# Minibinder substitutions against protocatechuate 3,4-dioxygenase from Myxococcia

Target sequence: MCGNYPDPFTRGLGPVCELTCAATLGPCYADTIERKDISEGQPGLPVRLALKIVDTDCNPVADAEVDIWHTSADGYYSGDDASAMCTLGNPAAEAARWMRGVQTTDAEGRVDFDTCFPGWYSGRTIHIHFQIRIGGTEFVTSQLFFDDALSDEIVASEPVYSDRGPRDTTNANDNVIGGGDIENVVLQTERQSDGAMLAWRTLVLRTSTGTPLCQI

Starting design, a 69-residue minibinder: QFFDFEYLTKEEFDELFKRFLKWLEEKGLTFDPSDLEELLEEFGEEEGVPEEEYEEFRRFVLKFYKVKE

Nothing here rests on measurement; all structures and outcomes are computed predictions.

## F2H + F13M + F17Y

In the starting binder, all three phenylalanines rest on the target's Met85. Phe2 also touches target Pro27, and Phe17 touches target Ala84 and Leu88.

The predicted change in binding is a large decrease, so the start remains the working design. The variant has no reliable placement on the target. Losing one ring and making two others more polar probably weakens the hydrophobic cover over Met85.

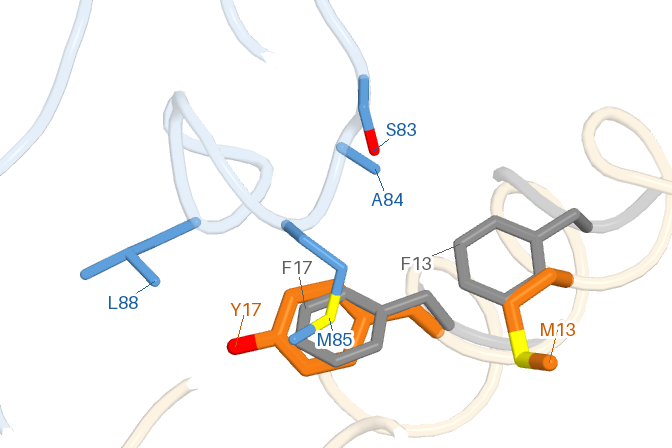
F17Y and F13M beside target Ser83, Ala84, Met85 and Leu88, with old side chains gray, new ones orange and target residues blue. Throughout, dashed lines are the polar contacts of just the one model drawn; the discussion ignores those that don't recur across predictions.

## Y65F + E69Q

Binder Tyr65, in helix 3, only grazes target Met85, Leu88, Ser122 and Gly123. Glu69, at the binder's C-terminus, has no lasting target contact.

Adding this pair should make binding tighter, and the variant becomes the working design. Phe65 packs against Met85 and Leu88, binder Phe64 gains target Cys86, and Gln69 stays free. Without its hydroxyl, the ring plausibly settles more easily among nonpolar side chains, although a contribution from E69Q cannot be excluded.

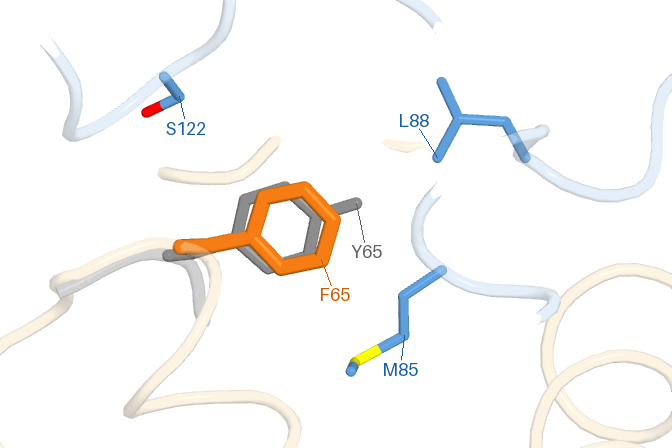
Y65F with target Met85, Leu88 and Ser122.

## P33H + F65M

The binder's Pro33 sits in a loop against target Ser122, while Phe65 lies on target Met85 and Leu88.

P33H + F65M is predicted to render the binder much less potent at binding, and is set aside. Neither new residue holds a contact, and the pose shifts. Binder Phe17 loses Leu88 and Phe64 loses target Cys28 and Cys86, while binder Lys18 reaches target Gly89 and Lys68 reaches target Tyr121 and Ser122. Replacing two rigid residues with more flexible ones may loosen the fit.

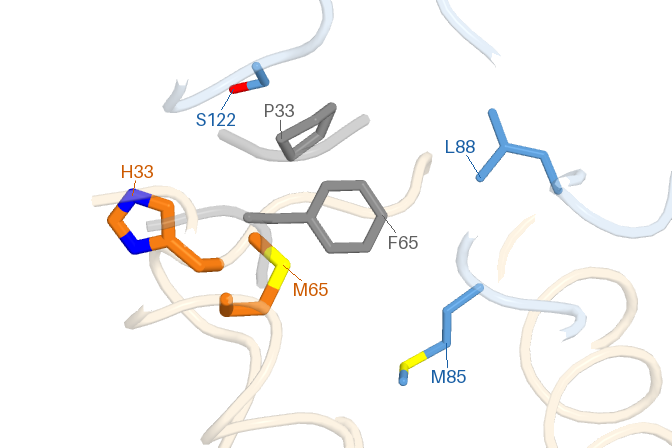
F65M and P33H near target Met85, Leu88 and Ser122.

## T30V + F31L + F60I

Of these binder residues, loop residue Thr30 has no stable target contact, Phe31 leans on target Leu88, and Phe60 in helix 3 brushes target Met85.

The computed effect is a decrease in binding, and the working design stands. Val30 and Leu31 make no steady contact, and Ile60 remains marginal. Binder Phe17 loses Leu88, Pro33 loses target Ser122, and Lys66 comes near the like charge of target Arg124. The smaller side chains may support this edge of the interface less well.

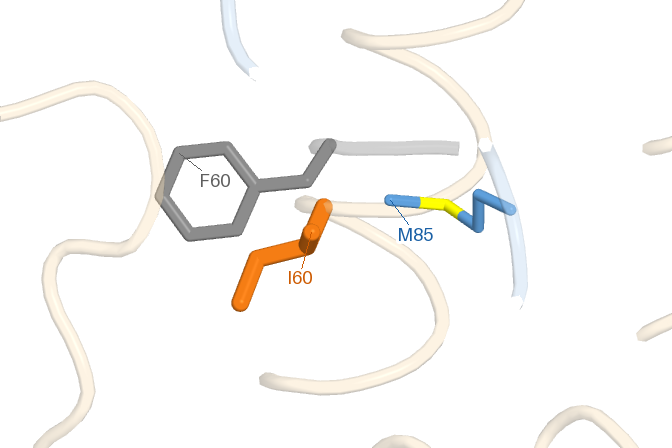
F60I next to target Met85.

## D14H + F64M

Binder Asp14, in helix 1, packs against target Ser83 and Ala84, hydrogen-bonding to the former and to the backbone of the latter. Phe64 spans target Pro27, Cys28, Met85, Cys86 and Tyr121.

These substitutions should make binding far weaker, and are dropped. No dependable pose emerges. Histidine may be too bulky so near the target backbone, and methionine may fill the site around position 64 less well than a flat ring.

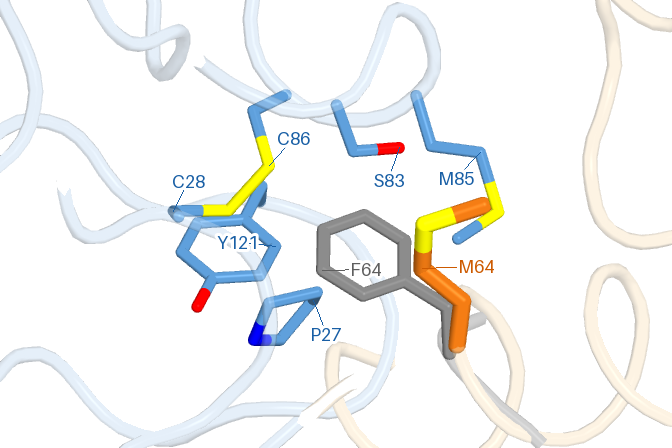
F64M, overlaid on the earlier pose, among target Pro27, Cys28, Met85, Cys86 and Tyr121.

## F17L + L21Q + K66R

Binder Phe17 covers target Ala84, Met85 and Leu88, and Leu21, one helical turn along, also meets Leu88. Lys66 rests on target Gly123.

The combination is predicted to leave the binder much less potent, so it is not kept. The binding mode becomes uncertain. A smaller residue at 17 and a polar one at 21 would both erode the packing around Leu88, which may matter more than the charge-preserving K66R.

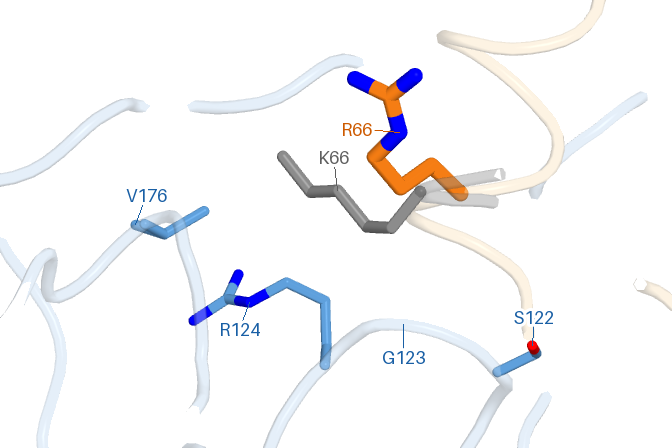
K66R, overlaid on the earlier pose, near target Ser122, Gly123, Arg124 and Val176.

## F2L + F17L + F31Y

In the working design, Phe2 contacts target Gly26, Pro27 and Met85. The binder's Phe17 lies over target Ala84, Met85 and Leu88, and its Phe31 adjoins Leu88.

The expected change in binding is a steep decrease, and the working design is retained. No convincing complex forms in the model. Leucine preserves hydrophobicity, so ring size and shape may matter at 2 or 17, though the hydroxyl added at 31 could also be responsible.

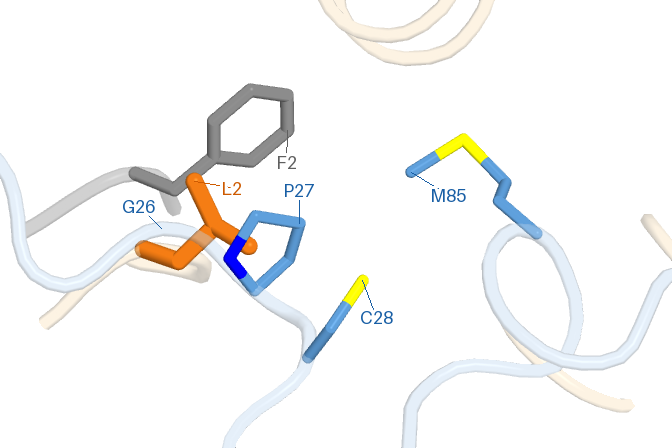
F2L, overlaid on the earlier pose, with target Gly26, Pro27, Cys28 and Met85.

## F17Y + F65L

Binder Phe17 and Phe65 reach target Met85 and Leu88 from different helices, with Phe17 also touching target Ala84.

Introducing both should make binding much weaker, and neither is carried forward. Tyr17 keeps Ala84 and Met85 but loses Leu88, while Leu65 merely skims target Ser122 and Gly123. Binder Val61 loses Met85, and Phe64 loses target Cys86. With neither position holding Leu88, the likely cause is a poorer fit to this nonpolar patch.

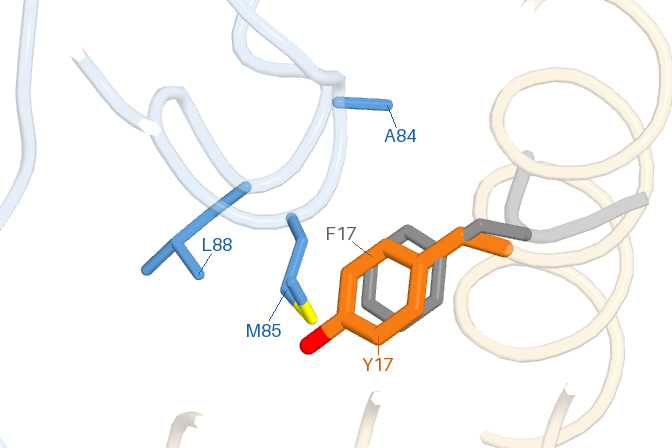
F17Y against target Ala84, Met85 and Leu88.

## K10E + F13S

In the binder's helix 1, Lys10 lightly touches target Asp81, Ala82 and Ser83, and Phe13 presses on target Met85.

K10E + F13S is modelled as making the binder less potent, and is discarded. Glu10 has no steady contact, and Ser13 hardly reaches Met85. Binder Phe3, Phe64 and Lys66 lose target Ser83, Tyr121 and Gly123, respectively. Serine probably leaves a gap beside Met85, and glutamate may be repelled by Asp81.

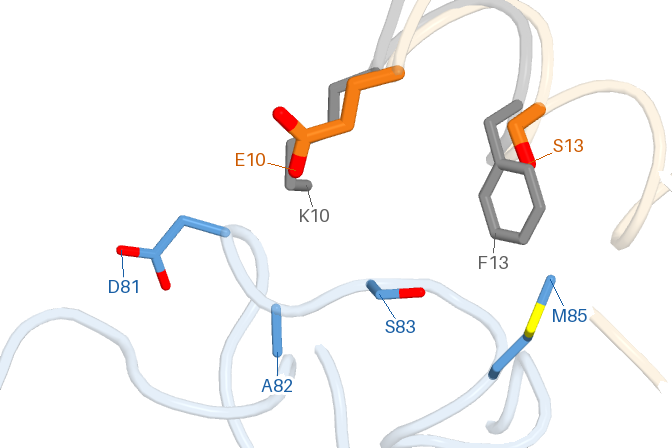
F13S and K10E with target Asp81, Ala82, Ser83 and Met85.

## D14S + V67G

Binder Asp14 packs on and hydrogen-bonds with target Ser83 and Ala84. Val67, just beyond the binder's helix 3, makes no persistent target contact.

The predicted result is an increase in binding, and this variant becomes the working design. Ser14 keeps only the hydrogen bond to the Ala84 backbone. The Gly67 backbone bonds to target Asn175, and the backbone of binder Phe65 bonds to target Ser122 and the Gly123 backbone.

Some packing is lost: binder Phe3 leaves Ser83, Val61 leaves target Met85, and Phe64 leaves target Cys86. Glycine's small size and flexibility may let the main chain approach closely enough to more than compensate, though D14S may share the credit.

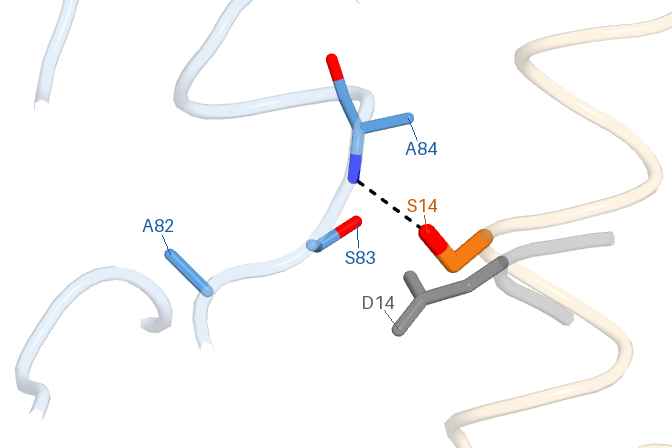
D14S beside target Ala82, Ser83 and Ala84.

## F2I + K10Y + G67D

Binder Phe2 lies on target Gly26, Pro27 and Met85. Lys10 now hydrogen-bonds to the backbone of target Asp81, and the Gly67 backbone to target Asn175.

Adding these should weaken binding greatly, so the working design is unchanged. The variant cannot be placed with confidence. Each substitution threatens a different contact, by removing a ring, removing an amino group or restricting the backbone, and their effects cannot be separated.

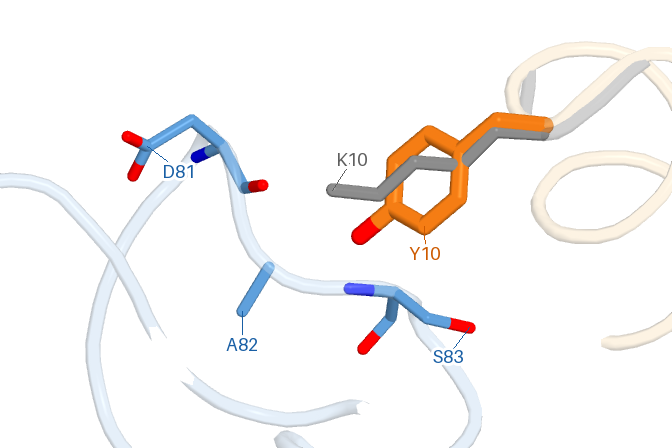
K10Y, overlaid on the earlier pose, near target Asp81, Ala82 and Ser83.

## K66Y + G67H

Binder Lys66 is in only glancing contact with target Gly123 and Asn175, while Gly67 makes its backbone hydrogen bond to Asn175.

The pair is predicted to make the binder far less potent, and is left out. Tyr66 just brushes Asn175. His67 gives up the Asn175 bond, but bonds to the Gly123 backbone and packs on target Gly123, Arg124 and Val176. The new contacts do not explain the decline; one possibility is that this stretch is better served by glycine's backbone freedom.

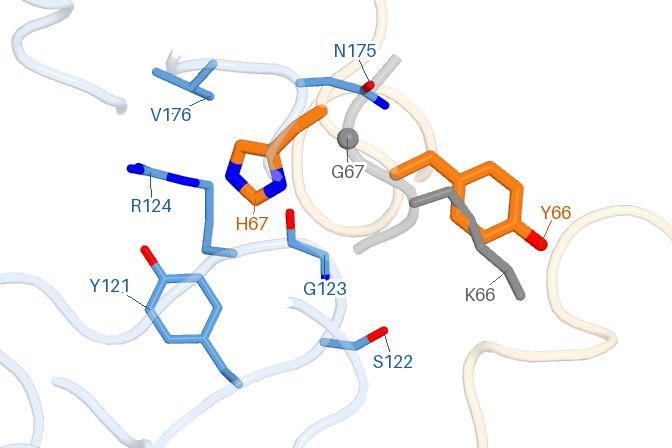
G67H and K66Y with target Ser122, Gly123, Arg124, Asn175 and Val176.

## F13Y + P33N + F65L

Binder Phe13 touches target Met85, and Pro33 touches target Ser122. Phe65 combines packing on target Met85 and Leu88 with backbone hydrogen bonds to target Ser122 and Gly123.

The computed change in binding is a large decrease, and the variant is set aside. It lacks a trustworthy pose. F65L again appears in a poor result, consistent with a preference for phenylalanine, but the added hydroxyl at 13 and the lost proline are also candidates.

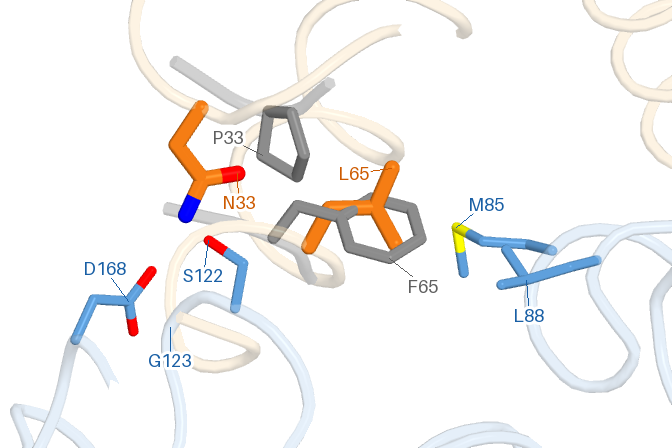
F65L and P33N, overlaid on the earlier pose, near target Met85, Leu88, Ser122 and Gly123.

## Q1L + F3N

At the binder's N-terminus, Gln1 grazes target Leu25, and Phe3 sits against target Pro27 and Met85.

These two should make binding much weaker, and are not adopted. Leu1 scarcely touches target Thr24, and Asn3 has no stable contact, although binder Ser14 gains packing on target Ser83. Aromatic rings stack well against proline, so a short polar side chain at 3 probably forfeits a useful hold on Pro27.

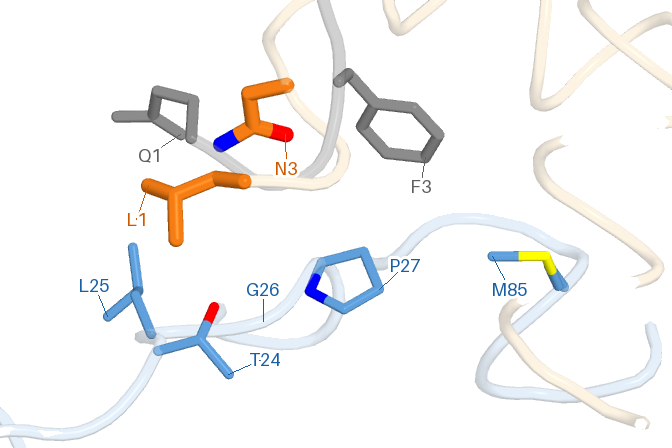
F3N and Q1L beside target Thr24, Leu25, Gly26, Pro27 and Met85.

## F2M + K18F + F64M

Binder Phe2 and Phe64 share target Pro27 and Met85; Phe2 adds target Gly26, and Phe64 adds target Cys28 and Tyr121. Binder Lys18 packs on target Ala84 and forms a salt bridge with target Glu94.

This set is expected to render the binder far less potent, and the working design stays. Its position on the target is unresolved. Two rings disappear from around Pro27, and phenylalanine cannot pair with Glu94, so either loss could account for the result.

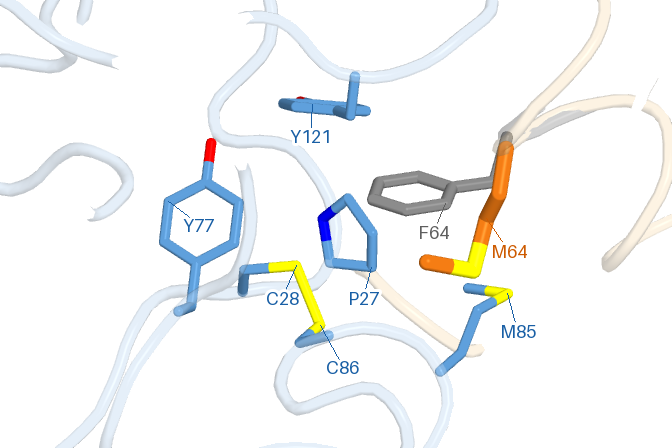
F64M, overlaid on the earlier pose, with target Pro27, Cys28, Tyr77, Met85 and Tyr121.

## F64W + G67D

Binder Phe64 fits among target Pro27, Cys28, Met85 and Tyr121, and the Gly67 backbone bonds to target Asn175.

The predicted effect on binding is a sharp decrease, so both are dropped. The model yields no reliable binding mode. Tryptophan may be too large for the site, but G67D also features in an earlier poor variant and could be sufficient alone.

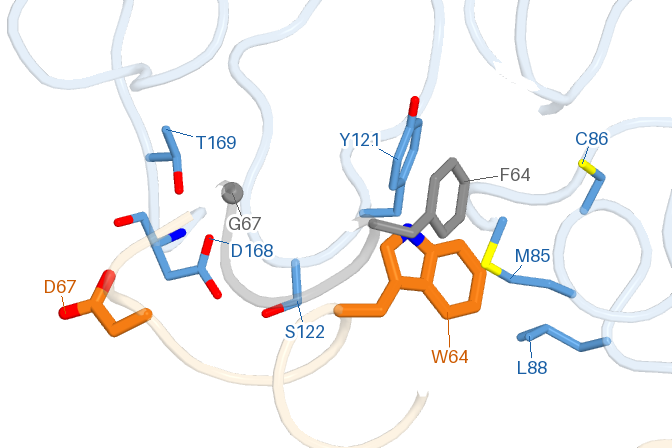
F64W and G67D, shown with target Met85, Cys86, Leu88, Tyr121, Ser122 and Asp168.

## F13R + F17E + F65Q

All three binder phenylalanines pack on target Met85. Phe17 and Phe65 also cover target Leu88, with Phe17 reaching target Ala84 and the Phe65 backbone bonding to target Ser122 and Gly123.

Making these substitutions should leave binding far weaker, and none is kept. No credible pose is found. Burying charged and polar groups against methionine and leucine would cost them their hydration with little in return, which is the likely explanation.

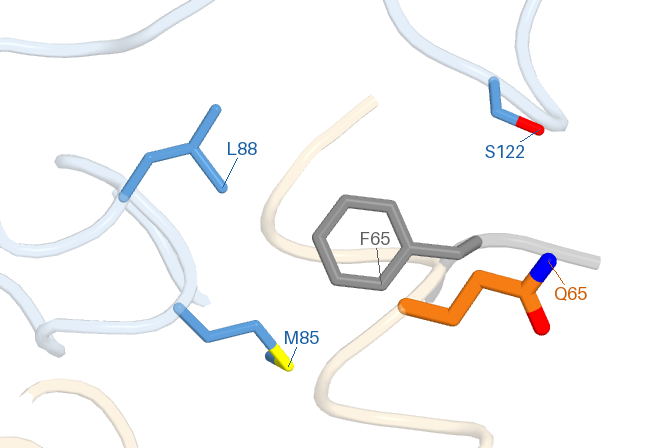
F65Q, overlaid on the earlier pose, facing target Met85, Leu88 and Ser122.

## F3Y + K18R + L39E

Binder Phe3 contacts target Pro27 and Met85, while Lys18 touches target Ala84 and pairs with target Glu94. Leu39, in the binder's helix 2, has no steady target contact.

F3Y + K18R + L39E is predicted to render the binder more potent, and becomes the working design. Tyr3 keeps Pro27 but leaves Met85, Arg18 preserves both the packing and the salt bridge, and Glu39 remains unengaged. Binder Ser14 gains packing on target Ser83. Arginine may pair more favorably with Glu94, but the contacts change too little to explain the gain clearly.

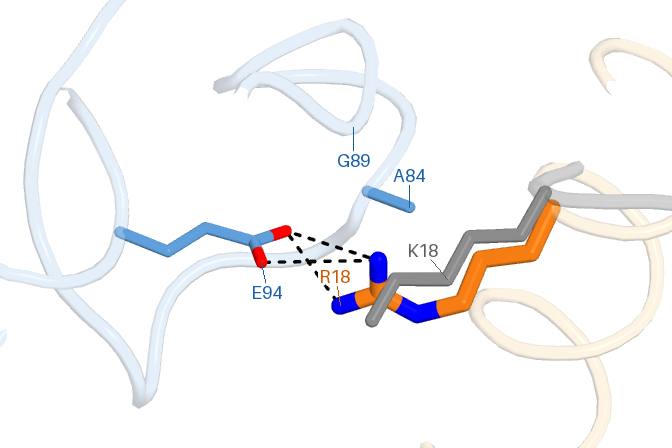
K18R with target Ala84, Gly89 and Glu94.

## The resulting design

The best design overall carries F3Y + D14S + K18R + L39E + Y65F + V67G + E69Q. It is predicted to bind far better than the start, with a confidently modelled interface.

Final sequence: QFYDFEYLTKEEFSELFRRFLKWLEEKGLTFDPSDLEEELEEFGEEEGVPEEEYEEFRRFVLKFFKGKQ

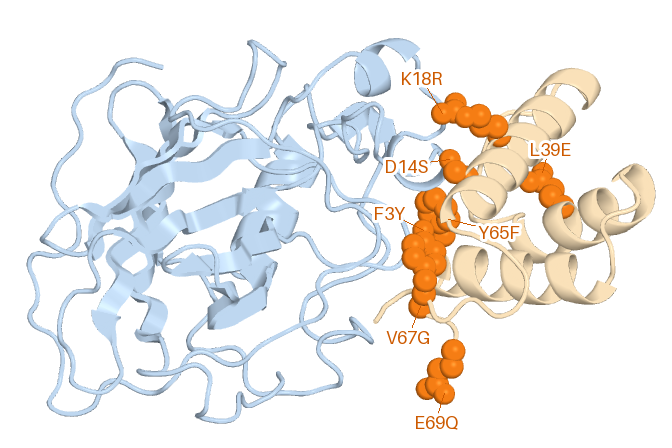
The whole final complex, with the target pale blue, the binder pale orange and side chains that differ from the start as orange spheres.

## What the predictions favor against this target

The predictions favor a hydrophobic cluster around the target's Pro27, Met85 and Leu88. Binder phenylalanines at 2, 13, 17, 64 and 65 all meet Met85, with Phe64 extending to target Cys28 and Tyr121. Binder Leu21 and Phe31 complete the cover over Leu88, and Pro33 rests on target Ser122. At binder position 3, an aromatic ring on Pro27 is favored, and tyrosine is accommodated.

Around that cluster, the favored binder residues are a small hydrogen-bonding one at 14 for the target's Ala84 backbone, a positive one at 18 for target Glu94, and glycine at 67. That glycine accompanies backbone hydrogen bonds from the end of helix 3 to target Ser122, Gly123 and Asn175.

Every variant changes several residues, so these preferences are inferred from combinations. With that caveat, the predictions argue against replacing the five central phenylalanines, even with other hydrophobic or aromatic residues. They also disfavor polar groups facing Met85 and Leu88, loss of the positive charge at 18, and larger residues at 14 or 67.